Biochemist: The target is the omega subunit of a Planctomycetota DNA-directed RNA polymerase: MIEALKSDEIVNKVGGRFKLTALIQKRMLELMDGARPLIERDDRMTDLEVVIQEVLQDKLTIDYAASGLAEPE

The starting binder is a nanobody: QVQLVESGGGLVQVGGSLRLSCVVSGSIDGENWIGWYRQAPGKRREMVADIASDDTILYAGSVKGRFTISRDNAKKTSYLQMNNVKPEDTGVYYCRLLADGVYWGQGTQVTVSS

Where do they meet?

Structural biologist: Every structure and outcome here is a computed prediction, not a measurement. Numbering runs sequentially along each chain, without an antibody scheme. The binder's CDR2 pairs backbone to backbone with the target strand around Thr61, setting binder Leu58 against target Leu23, Leu60 and Ile62. On a target helix, Lys26 forms a salt bridge with binder Asp50, and Glu30 with binder Arg96. The framework holds the target's Arg36 loop. Each design is compared with its parent, the best so far.

Biochemist: Does Asp50Glu/Ile57Tyr/Leu58Phe raise, lower or preserve binding?

Structural biologist: It lowers predicted binding sharply, leaving no reliable pose. In the parent, Asp50 pairs with target Lys26, Ile57 rests on target Asp63 and Ala66, and Leu58 covers the hydrophobic patch. All three grow, so crowding is plausible, but no single swap can be blamed.

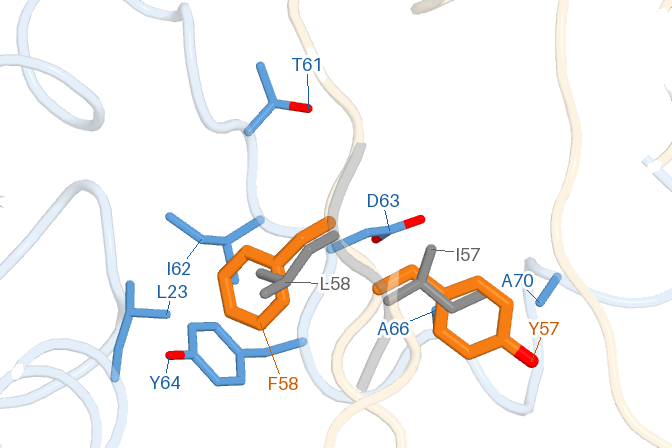
Leu58Phe and Ile57Tyr overlaid on the parent's pose, old side chains gray and new orange, with target residues including Leu23, Ile62 and Asp63 in blue. Each close-up shows one of several predicted models, with close polar atoms joined by dashes; a bond that most other predictions lack is treated as absent in the text.

Biochemist: Would Asp55Ile/Arg96Lys hurt the binder's grip?

Structural biologist: Yes, it is predicted to weaken binding. The parent's Asp55 only grazes target Ala66 and Ser67, while its Arg96, in CDR3, pairs with target Glu30. Lysine keeps that charge, and without a dependable pose the cause stays unclear.

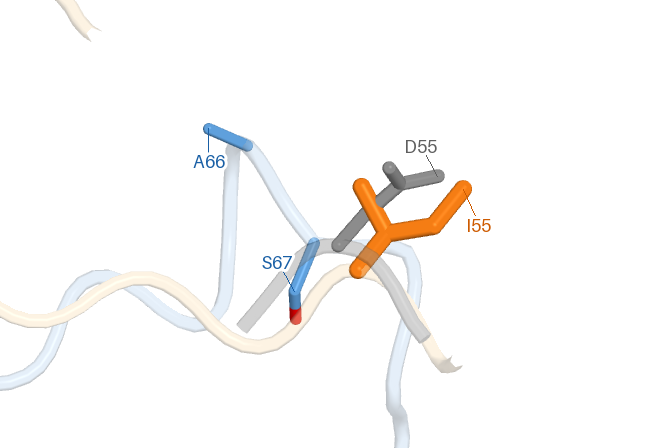
Asp55Ile beside target Ala66 and Ser67.

Biochemist: Is binding stronger or weaker with Ile57Val?

Structural biologist: Weaker, as modelled. Binder Ile57 makes a backbone hydrogen bond with target Asp63 and leans on Asp63 and Ala66. Valine is one carbon smaller and may pack less well in this parent, but its placement is too uncertain to tell.

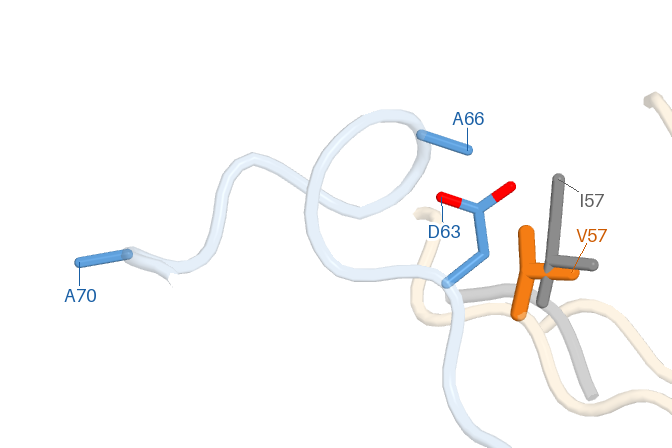
Ile57Val near target Asp63, Ala66 and Ala70.

Biochemist: Gain, loss or no change from Asp50Gly/Leu98Ile/Val102Met?

Structural biologist: A large predicted loss, with no settled pose. The parent's Asp50 and Leu98 both meet target Lys26, while its Val102, in CDR3, has no steady partner. Glycine cannot make the salt bridge, which is my suspicion, though the swaps are confounded.

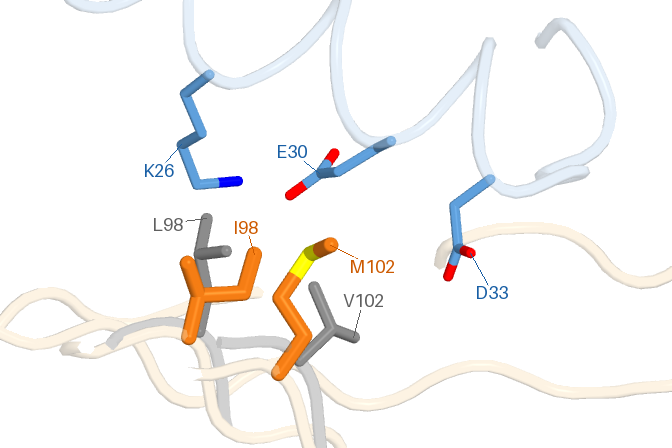
Leu98Ile and Val102Met on the parent's pose, near target Lys26, Glu30 and Asp33.

Biochemist: In your view, is Asp55Ser/Thr56Tyr a gain or a loss?

Structural biologist: Seemingly a gain, and a large one in the predictions, so this becomes the parent. Binder Thr56, in CDR2, has no steady contact, whereas tyrosine lies against target Lys19, Ile62 and Leu69 and hydrogen-bonds to the target's Val14 backbone. Binder Asp54 also gains a salt bridge to target Lys19, though Ile57 loses its contact with target Ala66. A broad ring with a polar tip seems suited to this spot. Binder Ser55 still only brushes the target, but removing a charge there may contribute.

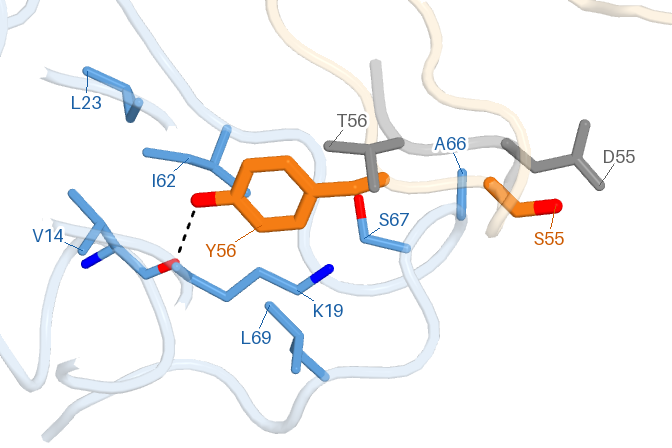
Thr56Tyr and Asp55Ser with target Val14, Lys19, Ile62 and Leu69.

Biochemist: Would Leu98Phe be a gain or a loss?

Structural biologist: Neither one; predicted binding is about the same, so the parent stays. The ring keeps leucine's contact with target Lys26 and reaches target Leu29, but binder Asp50 stops packing against that lysine. Those changes may cancel.

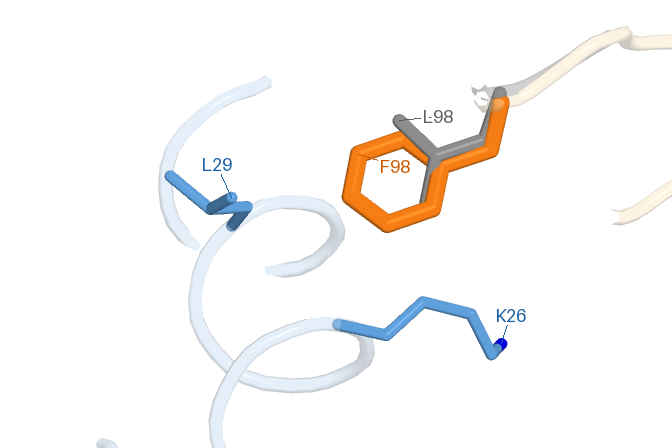
Leu98Phe beside target Lys26 and Leu29.

Biochemist: Does Tyr56Val/Ile57Lys/Leu58Tyr raise, lower or preserve binding?

Structural biologist: It greatly lowers computed binding, and no convincing pose emerges. Valine lacks the reach and hydroxyl of binder Tyr56, lysine brings charge beside target Asp63, and the new tyrosine brings a hydroxyl to the hydrophobic patch. Any could matter.

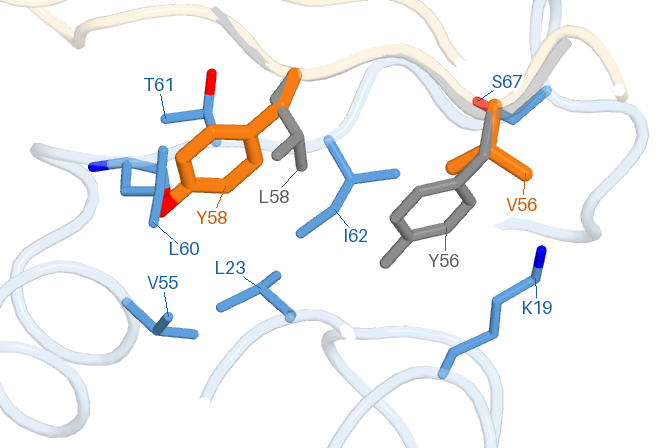
Leu58Tyr and Tyr56Val on the parent's pose, near target Lys19, Leu23, Leu60 and Ile62.

Biochemist: Would Ile57Val hurt the grip of the current parent?

Structural biologist: No, it is predicted to improve it, and the swap is carried forward. Valine keeps the backbone hydrogen bonds to target Asp63 and Ser67 and regains contact with target Ala66, while binder Tyr56 now touches Ser67 too. The same swap hurts the starting design, so Ser55 and Tyr56 probably change how this stretch of the binder sits.

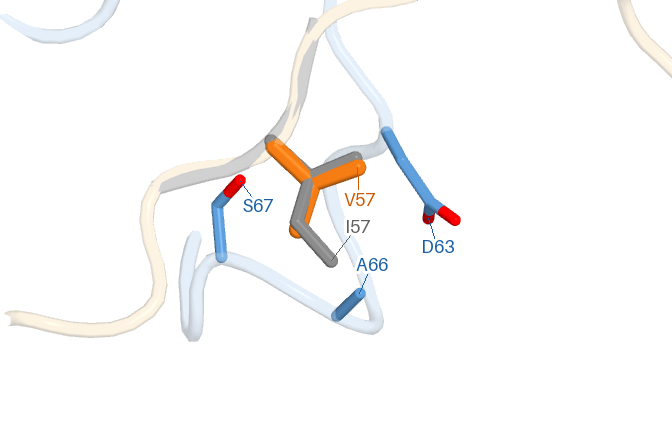
Ile57Val with target Asp63, Ala66 and Ser67.

Biochemist: Stronger or weaker with Asp50Leu/Arg96Gly?

Structural biologist: Much weaker in the model, and the binder adopts a different pose. The salt bridges to target Lys26 and Glu30 both vanish; leucine meets target Gln25 instead, and glycine has no steady partner. At least one of those charges probably helps orient the binder.

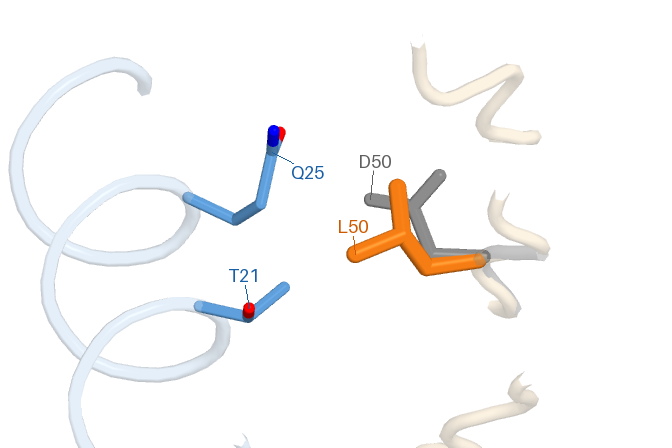
Asp50Leu near target Thr21 and Gln25, with the parent laid onto the variant's pose.

Biochemist: Gain, loss or no change from Asp29Phe/Arg96His/Asp100Gly?

Structural biologist: Essentially no predicted change, so the parent stays. Binder positions 29 and 100 make no steady contact before or after. Histidine rests against target Glu30 without arginine's salt bridge, while binder Leu58 and Leu98 pick up target Lys26. That bridge looks dispensable, perhaps because arginine also puts positive charge near Lys26.

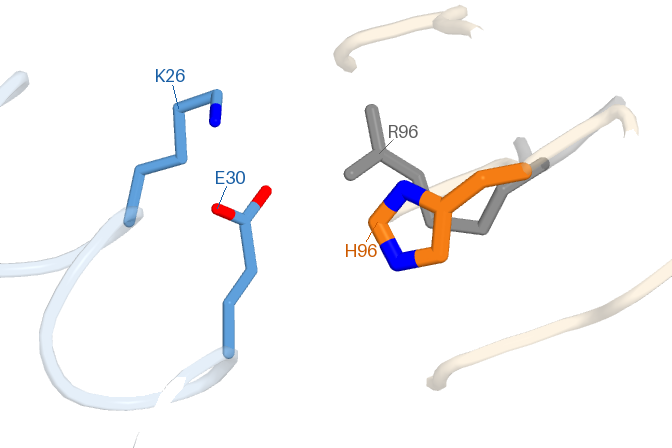
Arg96His beside target Lys26 and Glu30.

Biochemist: Do you read Asp50Ser as a gain or a loss?

Structural biologist: Seemingly a loss, a large one by prediction, with no trustworthy pose. This swap isolates binder Asp50. Serine stays polar but cannot form a salt bridge with target Lys26, suggesting that this attraction outweighs aspartate's repulsion from nearby target Glu30.

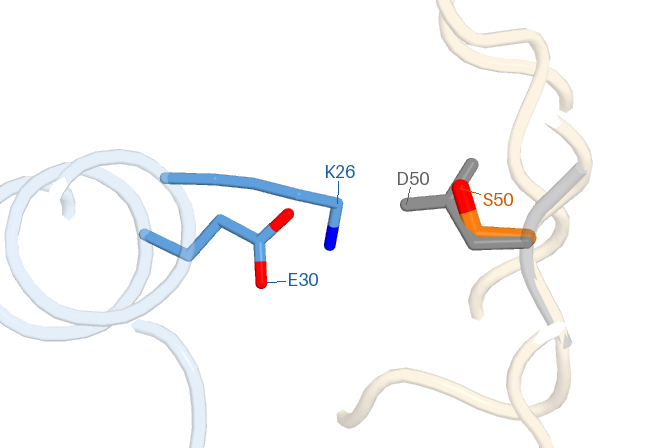
Asp50Ser on the parent's pose, with target Lys26 and Glu30.

Biochemist: Would Trp33Tyr/Val57Thr/Tyr59Ala be a gain or a loss?

Structural biologist: A heavy predicted loss, with the binder's placement unresolved. The swaps shrink the CDR1 ring against target Lys26, add polarity beside target Ala66 and remove a ring near target Asp63. Poorer packing is plausible, but I cannot apportion it.

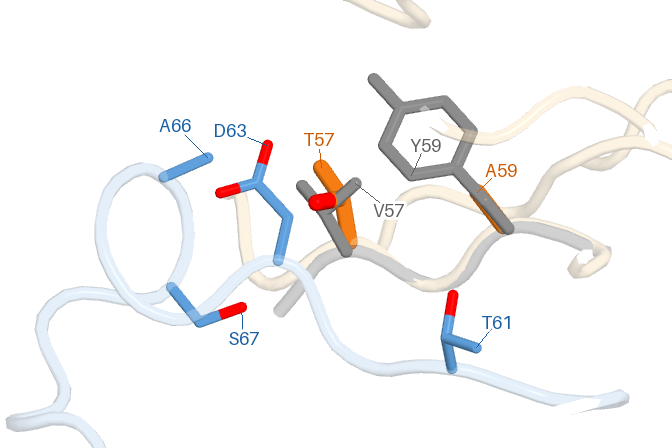
Val57Thr and Tyr59Ala on the parent's pose, near target Thr61, Asp63 and Ala66.

Biochemist: Does Tyr56Ile/Asp100Arg raise, lower or preserve binding?

Structural biologist: It lowers modelled binding steeply. Of tyrosine's partners, isoleucine keeps only target Leu69, and binder Asp54 loses its bridge to target Lys19. Binder Arg44 gains a hydrogen bond to target Gly34, apparently too little to compensate. Binder Arg100 has no steady contact, so position 56 is the likelier cause.

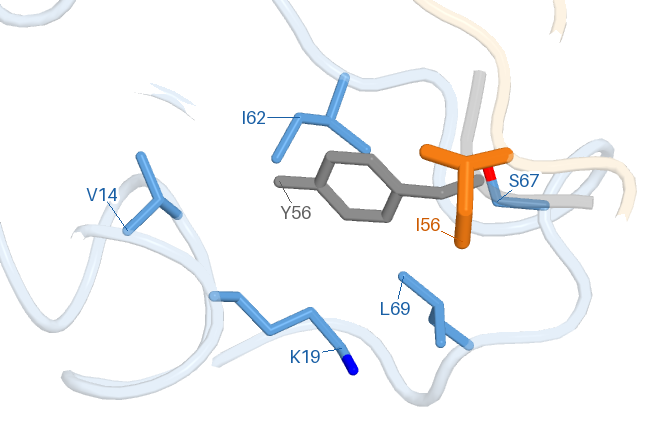
Tyr56Ile among target Val14, Lys19, Ile62 and Leu69.

Biochemist: Would Leu58Ile/Arg96Ile hurt the grip?

Structural biologist: Yes, binding is expected to weaken. Binder Ile58 keeps target Leu23 and Leu60 but loses Ile62, and binder Ile96 merely skims target Glu30. New contacts from binder Trp33 and Tyr37 do not make up the difference. Branching nearer the backbone may fit the patch poorly, though that swap is not isolated.

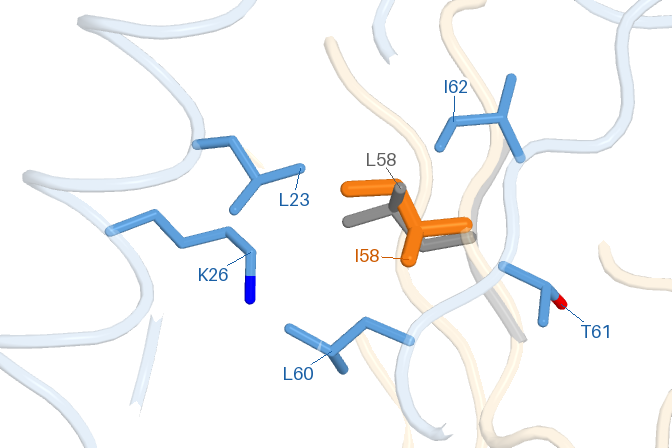
Leu58Ile with target Leu23, Leu60 and Ile62.

Biochemist: Stronger or weaker with Tyr56Leu?

Structural biologist: Far weaker, by prediction. Leucine keeps target Lys19 but loses Ile62, Ser67, Leu69 and the hydrogen bond to Val14. As a lone swap, it suggests that hydrophobicity is not enough: the site seems to need tyrosine's ring, its hydroxyl or both.

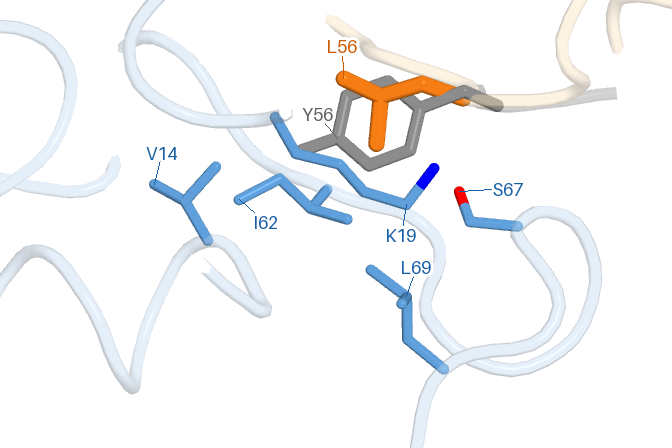
Tyr56Leu among target Val14, Lys19, Ile62 and Leu69.

Biochemist: Gain, loss or no change from Tyr56Val/Arg96Lys?

Structural biologist: A large computed loss, without a credible pose. Lysine retains the charge that faces target Glu30, but valine is probably too short to span target Val14, Lys19 and Leu69. That fits the other replacements of binder Tyr56, though lysine may contribute.

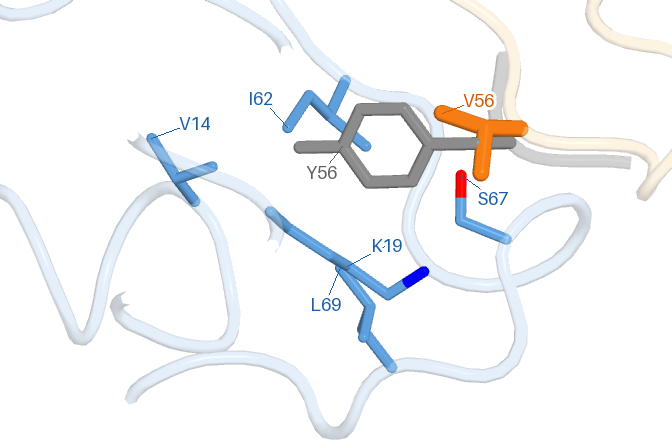
Tyr56Val near target Val14, Lys19, Ile62 and Leu69.

Biochemist: Would you call Ser55Met/Tyr59Leu/Arg96Ala a gain or a loss?

Structural biologist: Seemingly a gain in predicted binding, and it becomes the parent. Methionine, like serine, hardly meets the target. Leucine preserves tyrosine's backbone hydrogen bonds to target Thr61 and its contact with Asp63. Alanine gives up the bridge to target Glu30 but removes the like charge near target Lys26. Meanwhile binder Trp33 gains target Ala22, binder Leu98 gains target Lys26, and binder Arg45 forms a salt bridge with target Asp33, although Tyr56 slips off target Ser67. Removing arginine may let the helix settle closer, but no swap earns sole credit.

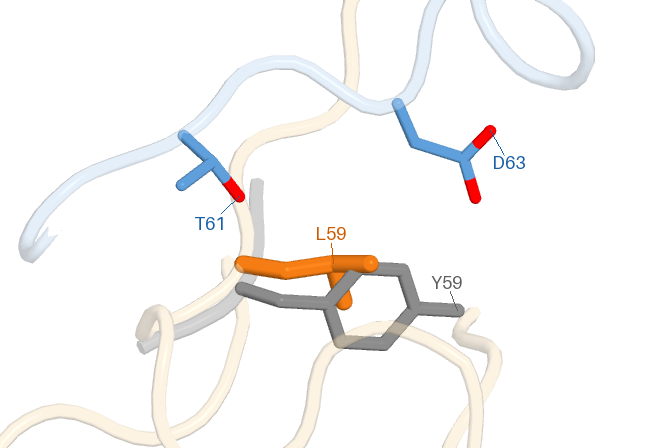
Tyr59Leu beside target Thr61 and Asp63.

Biochemist: Would Asp50Ile/Val57Arg/Leu59Ile be a gain or a loss?

Structural biologist: A large predicted loss, with no clear pose. Isoleucine cannot replace the salt bridge to target Lys26, arginine adds bulk near target Ala66, and the other isoleucine changes the branching beside target Thr61. Losing binder Asp50 could suffice, judging from Asp50Ser.

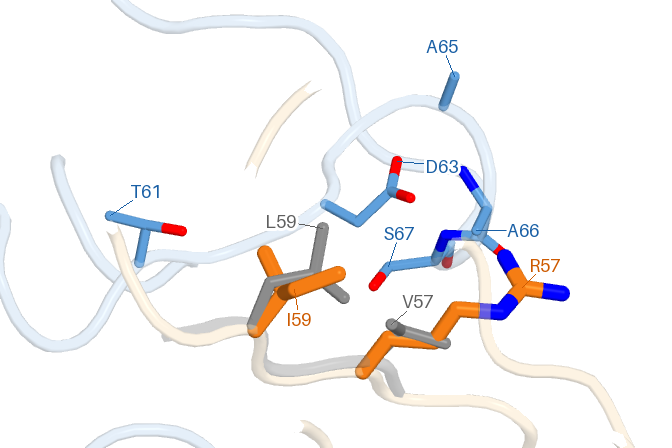
Val57Arg and Leu59Ile on the parent's pose, near target Thr61, Asp63 and Ala66.

Biochemist: Which design comes out best overall?

Structural biologist: Asp55Met/Thr56Tyr/Ile57Val/Tyr59Leu/Arg96Ala, which has a confidently modelled interface and is predicted to bind far better than the start: QVQLVESGGGLVQVGGSLRLSCVVSGSIDGENWIGWYRQAPGKRREMVADIASDMYVLLAGSVKGRFTISRDNAKKTSYLQMNNVKPEDTGVYYCALLADGVYWGQGTQVTVSS

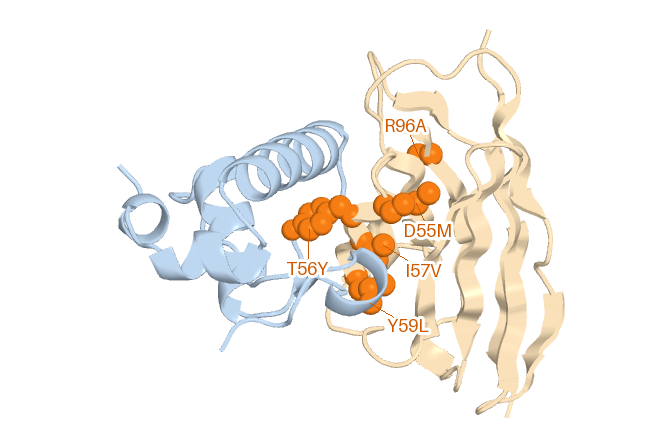
The whole final complex, target pale blue and binder pale orange, with side chains that differ from the start as orange spheres.

Biochemist: So what does this target want from a binder?

Structural biologist: The predictions favor a CDR2 paired along the target's Thr61 strand, with framework contacts to target Glu30, Asp33 and Arg36. The clearest preferences are aspartate at binder position 50, facing target Lys26, and tyrosine at 56, reaching target Val14, Lys19, Ile62 and Leu69. With that tyrosine present, they favor compact valine at binder position 57. Leucine at 58 seems to suit the hydrophobic patch, while 59 accepts leucine and 96 needs no charge, though those lessons rest on combined swaps. They argue against neutralizing binder Asp50, making position 56 aliphatic and, less certainly, enlarging 57 and 58.